Designing a minibinder for Tumebacillus UPF0178 protein EL26_14940

The target is UPF0178 protein EL26_14940 from Tumebacillus: MTLQIWIDGDGCPRGAVQFTLEEGERRGLDVWLVTNVHHEQQAQNRLVVDGHAQAVDLAILNRLKAGDVVITQDIGLAAMVLGRRGYALHPNGTEYDSGSMPLLLEMRESAAKHRRGGGRTRGPKKRSNEDQEKFQSCLAGVLDKIGGYE

The starting design is a 91-residue minibinder: SELAELAKKLGFEGGPESGLYIIFGFAMAFPPEEAEEVARAIADAIAKDPEAREILREGREIVKKYLKDDPKLYDVLMRVFDELEAKLEAQ

Co-folded model of the target and the binder:
């Protein structure tokens, strides 16, 4: 069994994308960069989907297998990944936690923010070197945990 | 729909919290009209799980406690849970 890594590429910081591609290659894991626009980053496995709002989410969910890892800033996608027994990581260096009330409360707050319609853009905050280092440690740690026993 | 077909294919092996993550994740990620259809398809899959009644109970509590200020989403999800309950009683 070989897990795959899926990057929700829309809005994902370039440093997170690049590190994930390099880490997957180092470990012999396939990494898919999924976007709804053409990106200039080079990836061996790219999937460009049509531009409707949920196209990236659908593409990942249709192909996701239990044990796969998804990099995403979208809590709705992350929740569905967790529900399918995958792993979900935020590019800021946190793993979305399963099996607890905090994630469900975050989903409620995300829904309220989304429904206000006038909500702020989902553009990333200014990313620090510390954020990148946290992400690198988080991804490496998760892959060590799940990939080391295959 | 394409969303409903995806919902039927989604694996569900994580007990009550996995089912809730899937239902609420879909409801949060998609417009209410698409969310209702997808959530119903997921509820059909969840009805086969031996812990489906706990998923139903906890899901209703979350909707009642936290979604009062979004009546459209509140109503959609409560109808989905009503349909799940009806399926469980028909077993």
């Amino acid at each position: 069994m070989t897990l795959q890594i899926w990057i929700d590429g829309d809005g994902c910081p370039r440093g997170a994308v690049q590190f994930t591609l390099e880490e997957g290659e180092r470990r012999g894991l396939d990494v898919w960069l999924v976007t709804n626009v053409h990106h200039e980053q080079q990836a061996q496995n790219r999937l460009v989907v049509d531009g409707h709002a949920q196209a990236v989410d659908l593409a990942i969910l249709n192909r996701l297998k239990a044990g796969d890892v998804v990099i995403t800033q979208d809590i709705g996608l992350a929740a569905m990944v967790l529900g399918r027994r995958g792993y979900a990581l935020h590019p800021n260096g946190t793993e979305y936690d399963s099996g607890s009330m905090p994630l469900l409360l975050e989903m409620r707050e995300s829904a309220a923010k989304h429904r206000r319609g006038g909500g702020r853009t989902r553009g990333p905050k200014k990313r620090s070197n510390e954020d990148q280092e946290k992400f690198q440690s988080c991804l490496a740690g998760v892959l060590d945990k799940i990939g080391g026993y295959e | 729909s394409e969303l409903a077909e995806l919902a039927k294919k989604l694996g569900f092996e994580g007990g009550p919290e996995s089912g809730l993550y899937i239902i609420f994740g879909f409801a949060m990620a998609f417009p209410p009209e698409e969310a209702e259809e997808v959530a119903r398809a997921i509820a059909d899959a969840i009805a086969k799980d031996p812990e489906a009644r706990e998923i139903l109970r906890e899901g209703r509590e979350i909707v009642k406690k936290y979604l009062k200020d979004d009546p459209k989403l509140y109503d959609v999800l409560m109808r989905v849970f009503d349909e799940l309950e009806a399926k469980l009683e028909a077993q």

Every structure and binding outcome here is predicted by computation, and none is measured.

What happens to binding with L73Y, in the binder's fifth helix? It likely goes down. Leucine gives way to a larger aromatic side chain, but neither version can be placed reliably on the target, so contacts offer no explanation. The starting design remains the current lead.

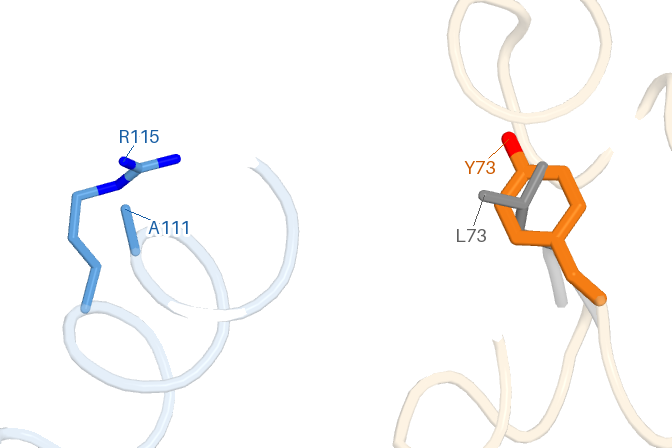
L73Y is shown near target A111 and R115, with the old side chain in gray, the new one in orange and target residues in blue. Each close-up shows one of several predicted models, with close polar atoms joined by dashes; the description keeps to bonds found in a majority of the models.

Does the binder attach better after L3G in helix 1, G25A in helix 2 and D69S in a loop? No, it is predicted to attach less well. Its position on the target stays uncertain. Glycine tends to loosen a helix, which might matter at position 3, but the three effects cannot be separated.

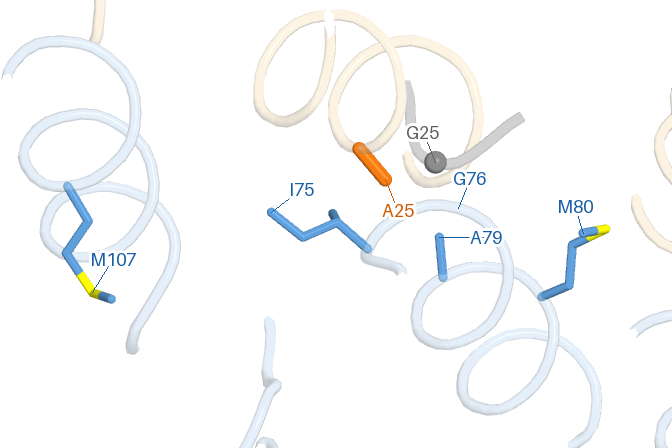
G25A is shown with target I75, G76, A79 and M80.

Is the Y21D variant a stronger or weaker binder than the current lead? Weaker, by prediction. A broad aromatic ring on helix 2 becomes a short, negatively charged side chain that favors helices poorly. There is no dependable model of the complex to show which property matters.

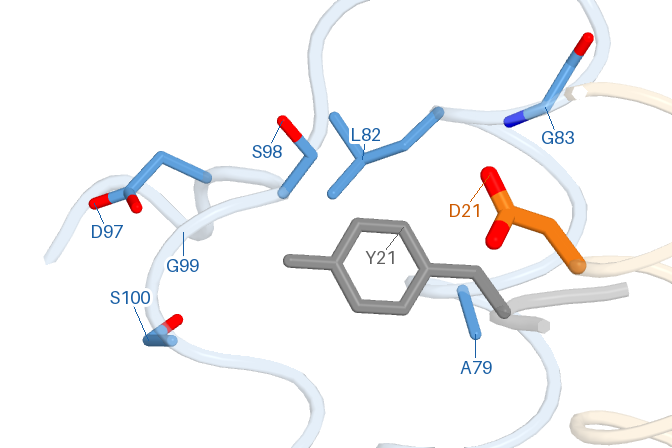
Y21D is shown with target A79, L82, G83 and S98.

What is the expected effect on binding of G11A in helix 1 with E17K and Y21K in helix 2? Decline. The lysines make helix 2 more positive, and position 21 again loses its ring. No clear binding arrangement emerges, so the cause stays open.

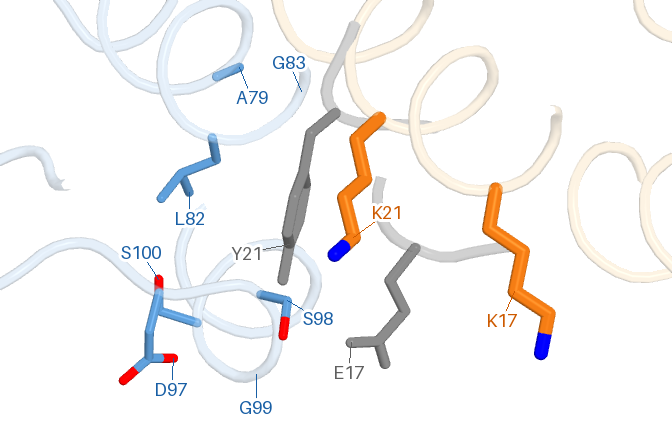
Y21K and E17K are shown with target L82, G83, D97 and S98.

How does binding respond to the helix substitutions L6K and I22V together with the loop substitutions E13R and D70F? It likely falls. The binder loses two acidic side chains and gains two basic ones, yet this shift in charge leaves its placement unresolved.

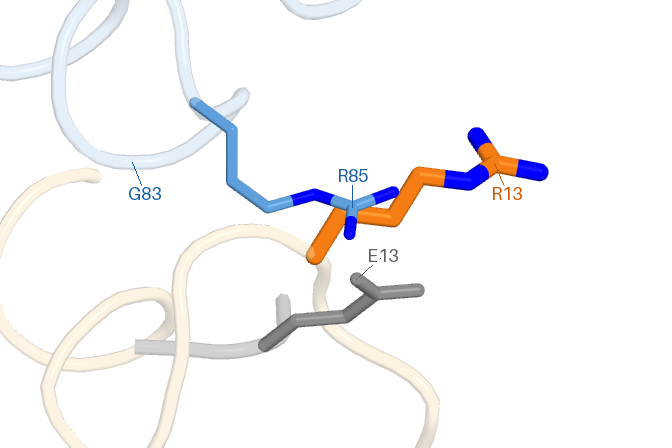
E13R is shown with target G83 and R85.

Do G11D, Y21Q and L73W, in helices 1, 2 and 5, help the binder attach? No, the modelled attachment is poorer. Another polar residue at 21 and another aromatic at 73 echo earlier losses, though there are no trustworthy contacts to implicate either.

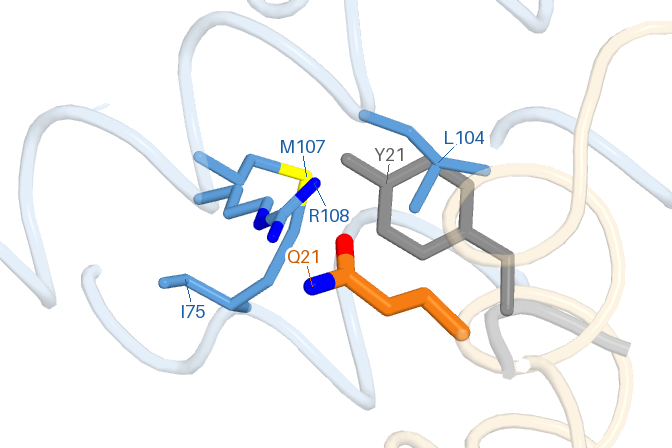
Y21Q is shown on superimposed designs with target I75, L104, M107 and R108.

Is the binder stronger or weaker with L3Y, E17M and F26Y in its first two helices and D70M in a loop? It is predicted to be weaker. Replacing two acids with methionines adds nonpolar surface, but the variant finds no well-defined seat on the target.

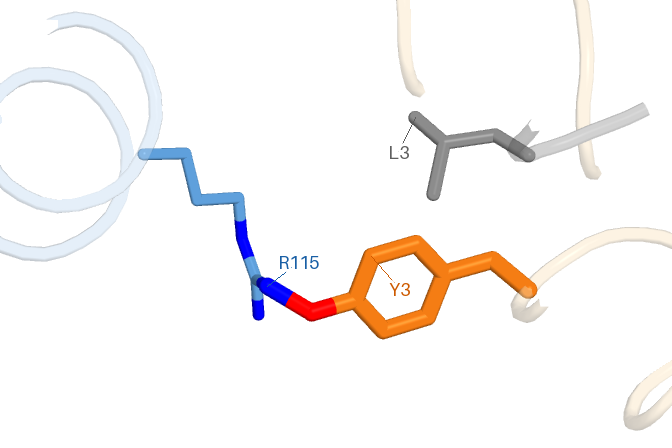
L3Y is shown on superimposed designs with target R115.

Which word describes predicted binding after A29P in helix 2, P31M in the following loop and L73P in helix 5? Decline. Proline lacks the backbone hydrogen that helical bonding needs, so damage to the fold is plausible. The complex is too uncertain to say more.

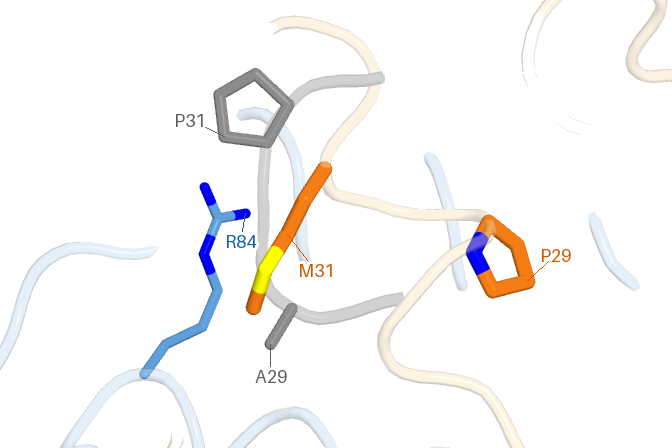
A29P and P31M are shown on superimposed designs with target R84.

What does Y66R, in helix 4, do to binding? It likely lowers it. A flexible, positive side chain replaces an aromatic one, and again there are no reliable contacts to compare.

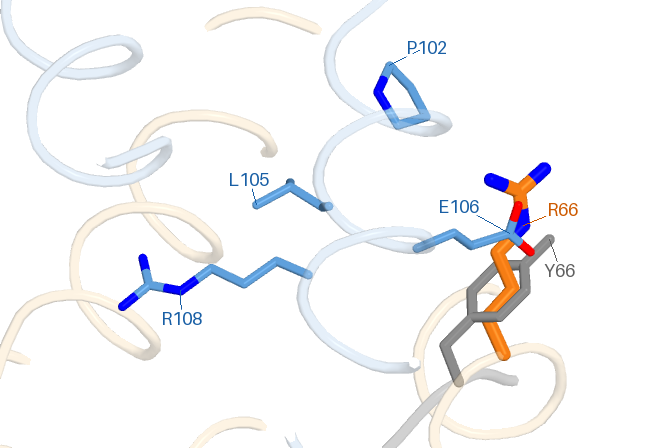
Y66R is shown with target P102, L105, E106 and R108.

Does the binder hold on better with L10I in helix 1, A29G in helix 2 and F30M just beyond it? No, it is expected to hold less well. Isoleucine and glycine both favor helices less than the residues they replace, a possible cost that the unsettled complex cannot confirm. No substitution so far is carried forward.

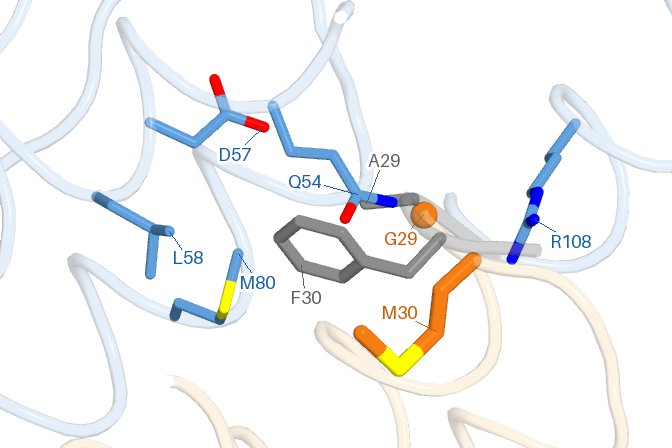
A29G and F30M are shown with target Q54, D57, L58 and M80.

Is E13G, in the loop between helices 1 and 2, stronger or weaker than the current lead? Far stronger, by prediction, and it becomes the current lead. The binder now takes a definite position, with helix 2 lying against target G76, M80, G83 and M101.

The binder's G13 itself makes no consistent contact, so the benefit appears indirect. Glycine may let the loop turn in a way glutamate resists, or removing the charge may help. Arginine also removed that charge in an earlier, losing step, but other substitutions clouded that test.

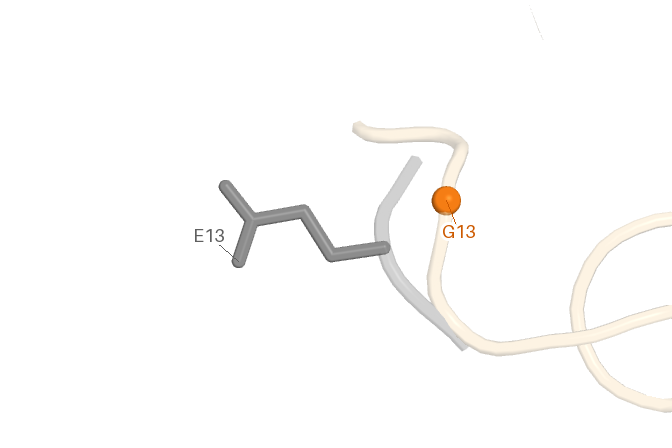
E13G is shown on superimposed designs, with no target residue near enough to draw.

In brief, what is the expected effect of I22V, F24K, F26N and A29L, all in helix 2? A steep decline. In the current lead, binder I22 rests against target G83, F24 against target M101 and L105, F26 against target M80, and A29 against target G76. The variant loses its defined placement altogether.

Lysine and asparagine are probably poor stand-ins for phenylalanines facing methionine and leucine. Valine also has less reach than isoleucine, and leucine may crowd a spot that alanine fits. Any of these could contribute, and none is kept.

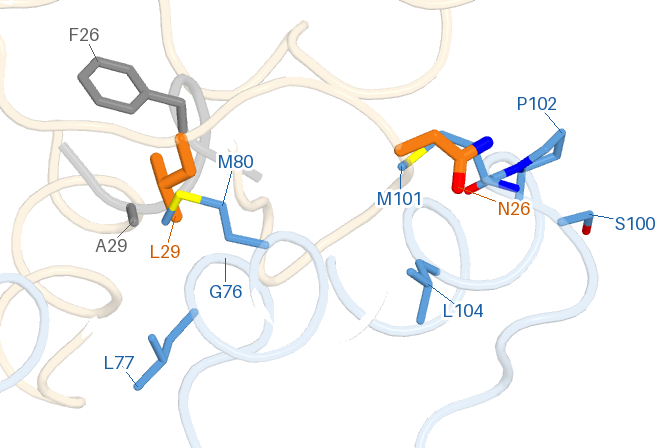
F26N and A29L are shown on superimposed designs with target G76, L77, M80 and M101.

What happens to binding with F12E in the first loop and Y21M and A29S in helix 2? It likely goes up, and all three join the current lead. Position 12 has no persistent contact on either side of this step. Binder Y21 touches target L82, G83, S98, S100, M101 and L104 and hydrogen-bonds to the target backbone from S98 to S100. Methionine gives up those bonds for a smaller, nonpolar patch of target A79, L82 and M101. At binder position 29, serine trades alanine's contact with target G76 for a hydrogen bond to target D74.

Elsewhere, binder Y66 gains contact with target L105 and E106, while binder E2 and L6 leave target L58 and binder P31 leaves target Q54. The flexible methionine and the new hydrogen bond may let the binder settle more favorably, but no single substitution can be credited.

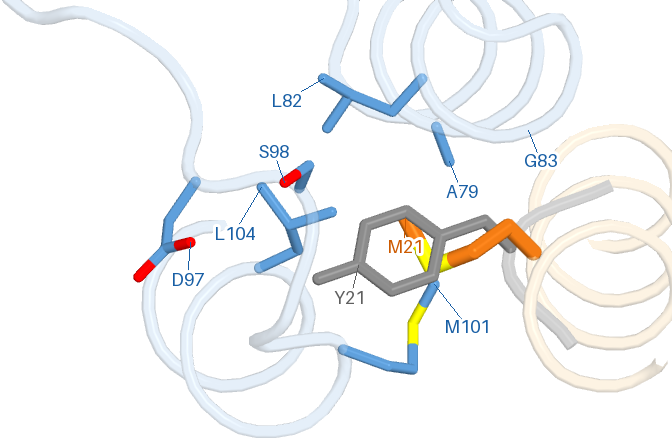
Y21M is shown with target A79, L82, S98 and M101.

Does the binder attach better after L10R, in helix 1? No, it is predicted to attach far less well, and leucine stays. Binder L10 lies against target R84, whose long side chain offers a nonpolar stem beneath its charged tip. With arginine at position 10, the binder can no longer be placed reliably. Repulsion between the two positive charges may add to the loss of nonpolar contact.

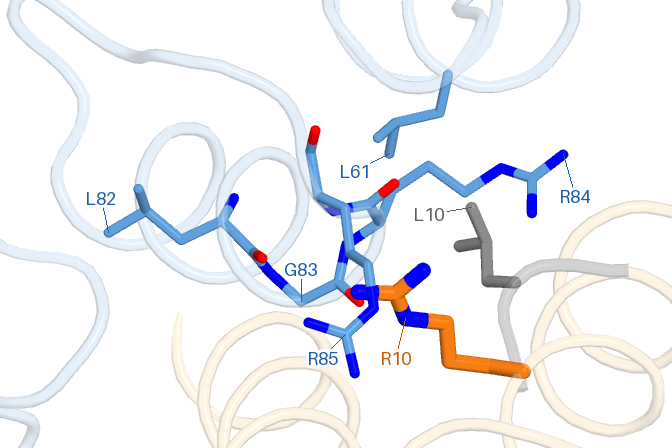
L10R is shown on superimposed designs with target L61, R84 and R85.

Is the binder stronger or weaker with K9R in helix 1, P16A and S18N in helix 2, and I62W in helix 4? Stronger, as modelled, and this becomes the current lead. Binder K9 only grazes target N62 and R84, whereas R9 hydrogen-bonds to N62 and, through its backbone, to R84. Binder N18 stays against target G83 but bonds to the backbone of target L82, where serine bonds to that of G83.

Binder W62 keeps isoleucine's contacts with target M101 and P102, and its broad ring also reaches target L105, which binder M28 lets go. Neither residue at binder position 16 engages the target steadily. Better hydrogen bonding and wider nonpolar coverage could both contribute, in unknown shares.

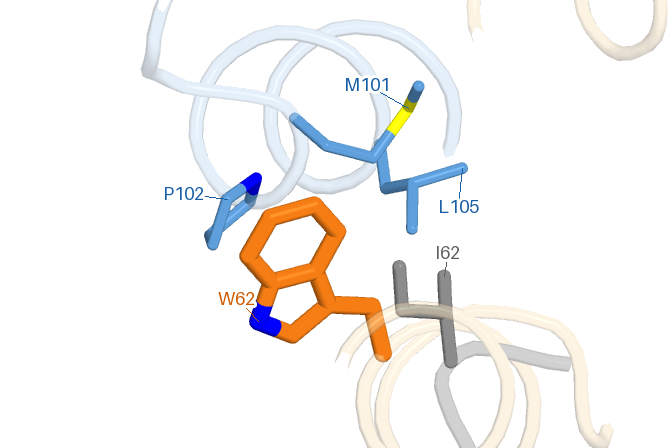
I62W is shown with target M101, P102 and L105.

Put briefly, what is the predicted consequence of L10Q in helix 1? A large decline, so it is dropped. Binder L10 now sits against both target L61 and R84. Glutamine still touches R84 and even hydrogen-bonds to it, but loses L61. The bonds from binder R9 to target R84 and from binder N18 to target L82 also disappear.

Since neutral glutamine and positive arginine each fare badly alone, repulsion cannot be the whole explanation. Position 10 seems to need leucine's nonpolar fit.

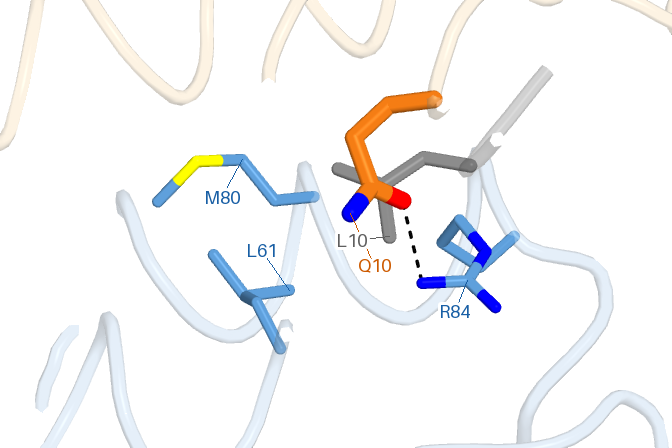
L10Q is shown with target L61, M80 and R84.

Where does binding go with G14N in the first loop and M21D and I22Y in helix 2? It likely drops sharply, and the current lead stands. Beforehand, binder G14 brushes target R85, M21 nestles against target L82, S98 and M101, and I22 covers target G83. Afterward, no clear arrangement survives.

Aspartate would bring a charge to a largely nonpolar patch, and tyrosine may be too bulky for the close approach to target G83. The loop may also miss its glycine. This step does not distinguish among these possibilities.

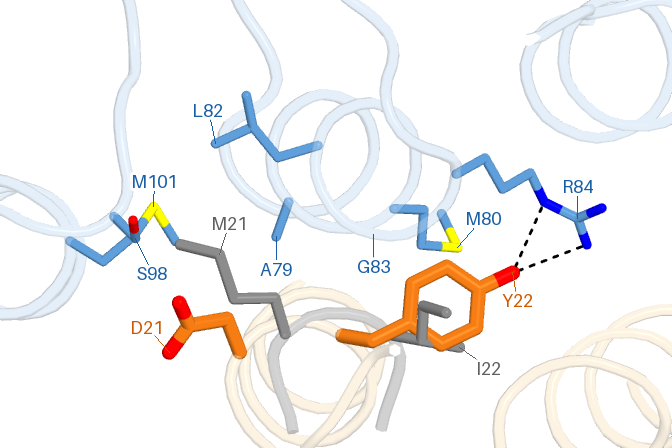
I22Y and M21D are shown with target L82, G83, S98 and M101.

Does R79E, in helix 5, improve attachment? No, the computed attachment is far poorer, and arginine is retained. Neither side chain has a lasting contact with the target, so direct contacts do not explain the loss.

The interface nonetheless shifts. Binder L3, M21 and I22 gain contacts with target L58, G83 and M80, respectively, while the bonds from binder R9 to target R84 and binder N18 to target L82 vanish, as they do with L10Q. Reversing the charge may disturb how the binder's own helices sit together.

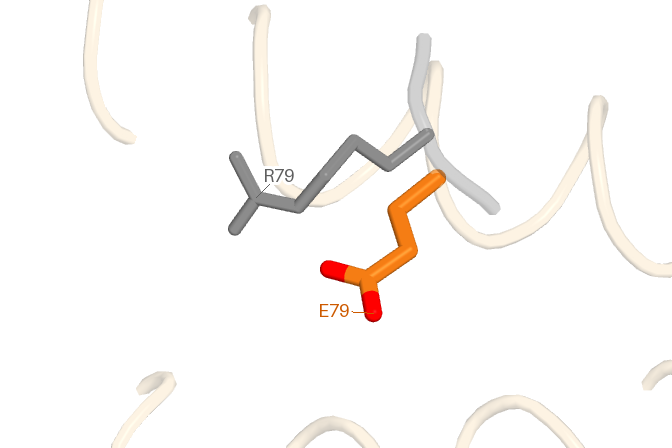
R79E is shown on superimposed designs, with no target residue near enough to draw.

The best design overall carries K9R, F12E, E13G, P16A, S18N, Y21M, A29S and I62W. It is predicted to bind far better than the start, with a confidently modelled interface.

Its sequence is: SELAELAKRLGEGGGAENGLMIIFGFAMSFPPEEAEEVARAIADAIAKDPEAREILREGREWVKKYLKDDPKLYDVLMRVFDELEAKLEAQ

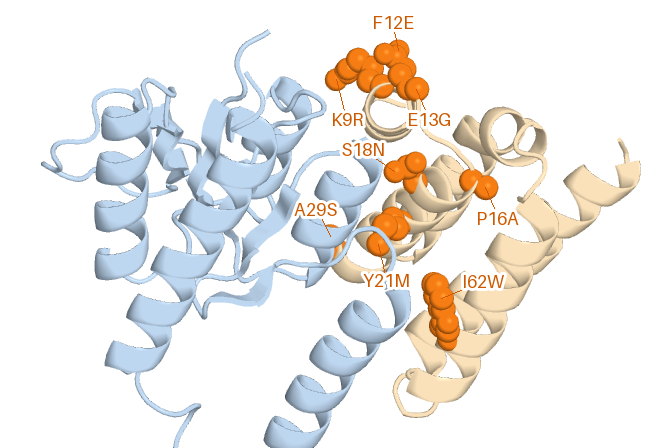
The whole final complex is shown with the target in pale blue, the binder in pale orange and the side chains that differ from the start as orange spheres.

Against this target, the predictions favor a largely nonpolar face on binder helix 2. Binder M21 and F24 meet target M101, I22 covers target G83, F26 meets target M80, and M28 reaches target I75, G76 and R108. On one flank, binder L6 and L10 lie against target L61, with the evidence for leucine clearest at position 10. On the other, binder W62, Y66 and L67 supply large aromatic or aliphatic side chains around target L105. Binder F30 adds contact with target Q54 and L58.

Around this face, the predictions favor polar partners. Binder R9 bonds to target N62 and R84, and binder N18 to the backbone of target L82. The backbones of binder E12 and S29 bond to target R85 and Q54, respectively. Acidic binder D69 and D70 form salt bridges with target R116 and R108, although D69 also sits near the like charge of target E109. Many of these roles are read from the final model and are not tested singly.

Away from direct contact, the predictions favor glycine at binder position 13 and arginine over glutamate at 79. They disfavor polar or charged replacements for binder L10 and, less certainly, for the nonpolar residues at 21, 24 and 26, as well as new prolines within helices. Added contacts do not appear to rescue a variant that loses the hydrogen bonds to target L82 and R84.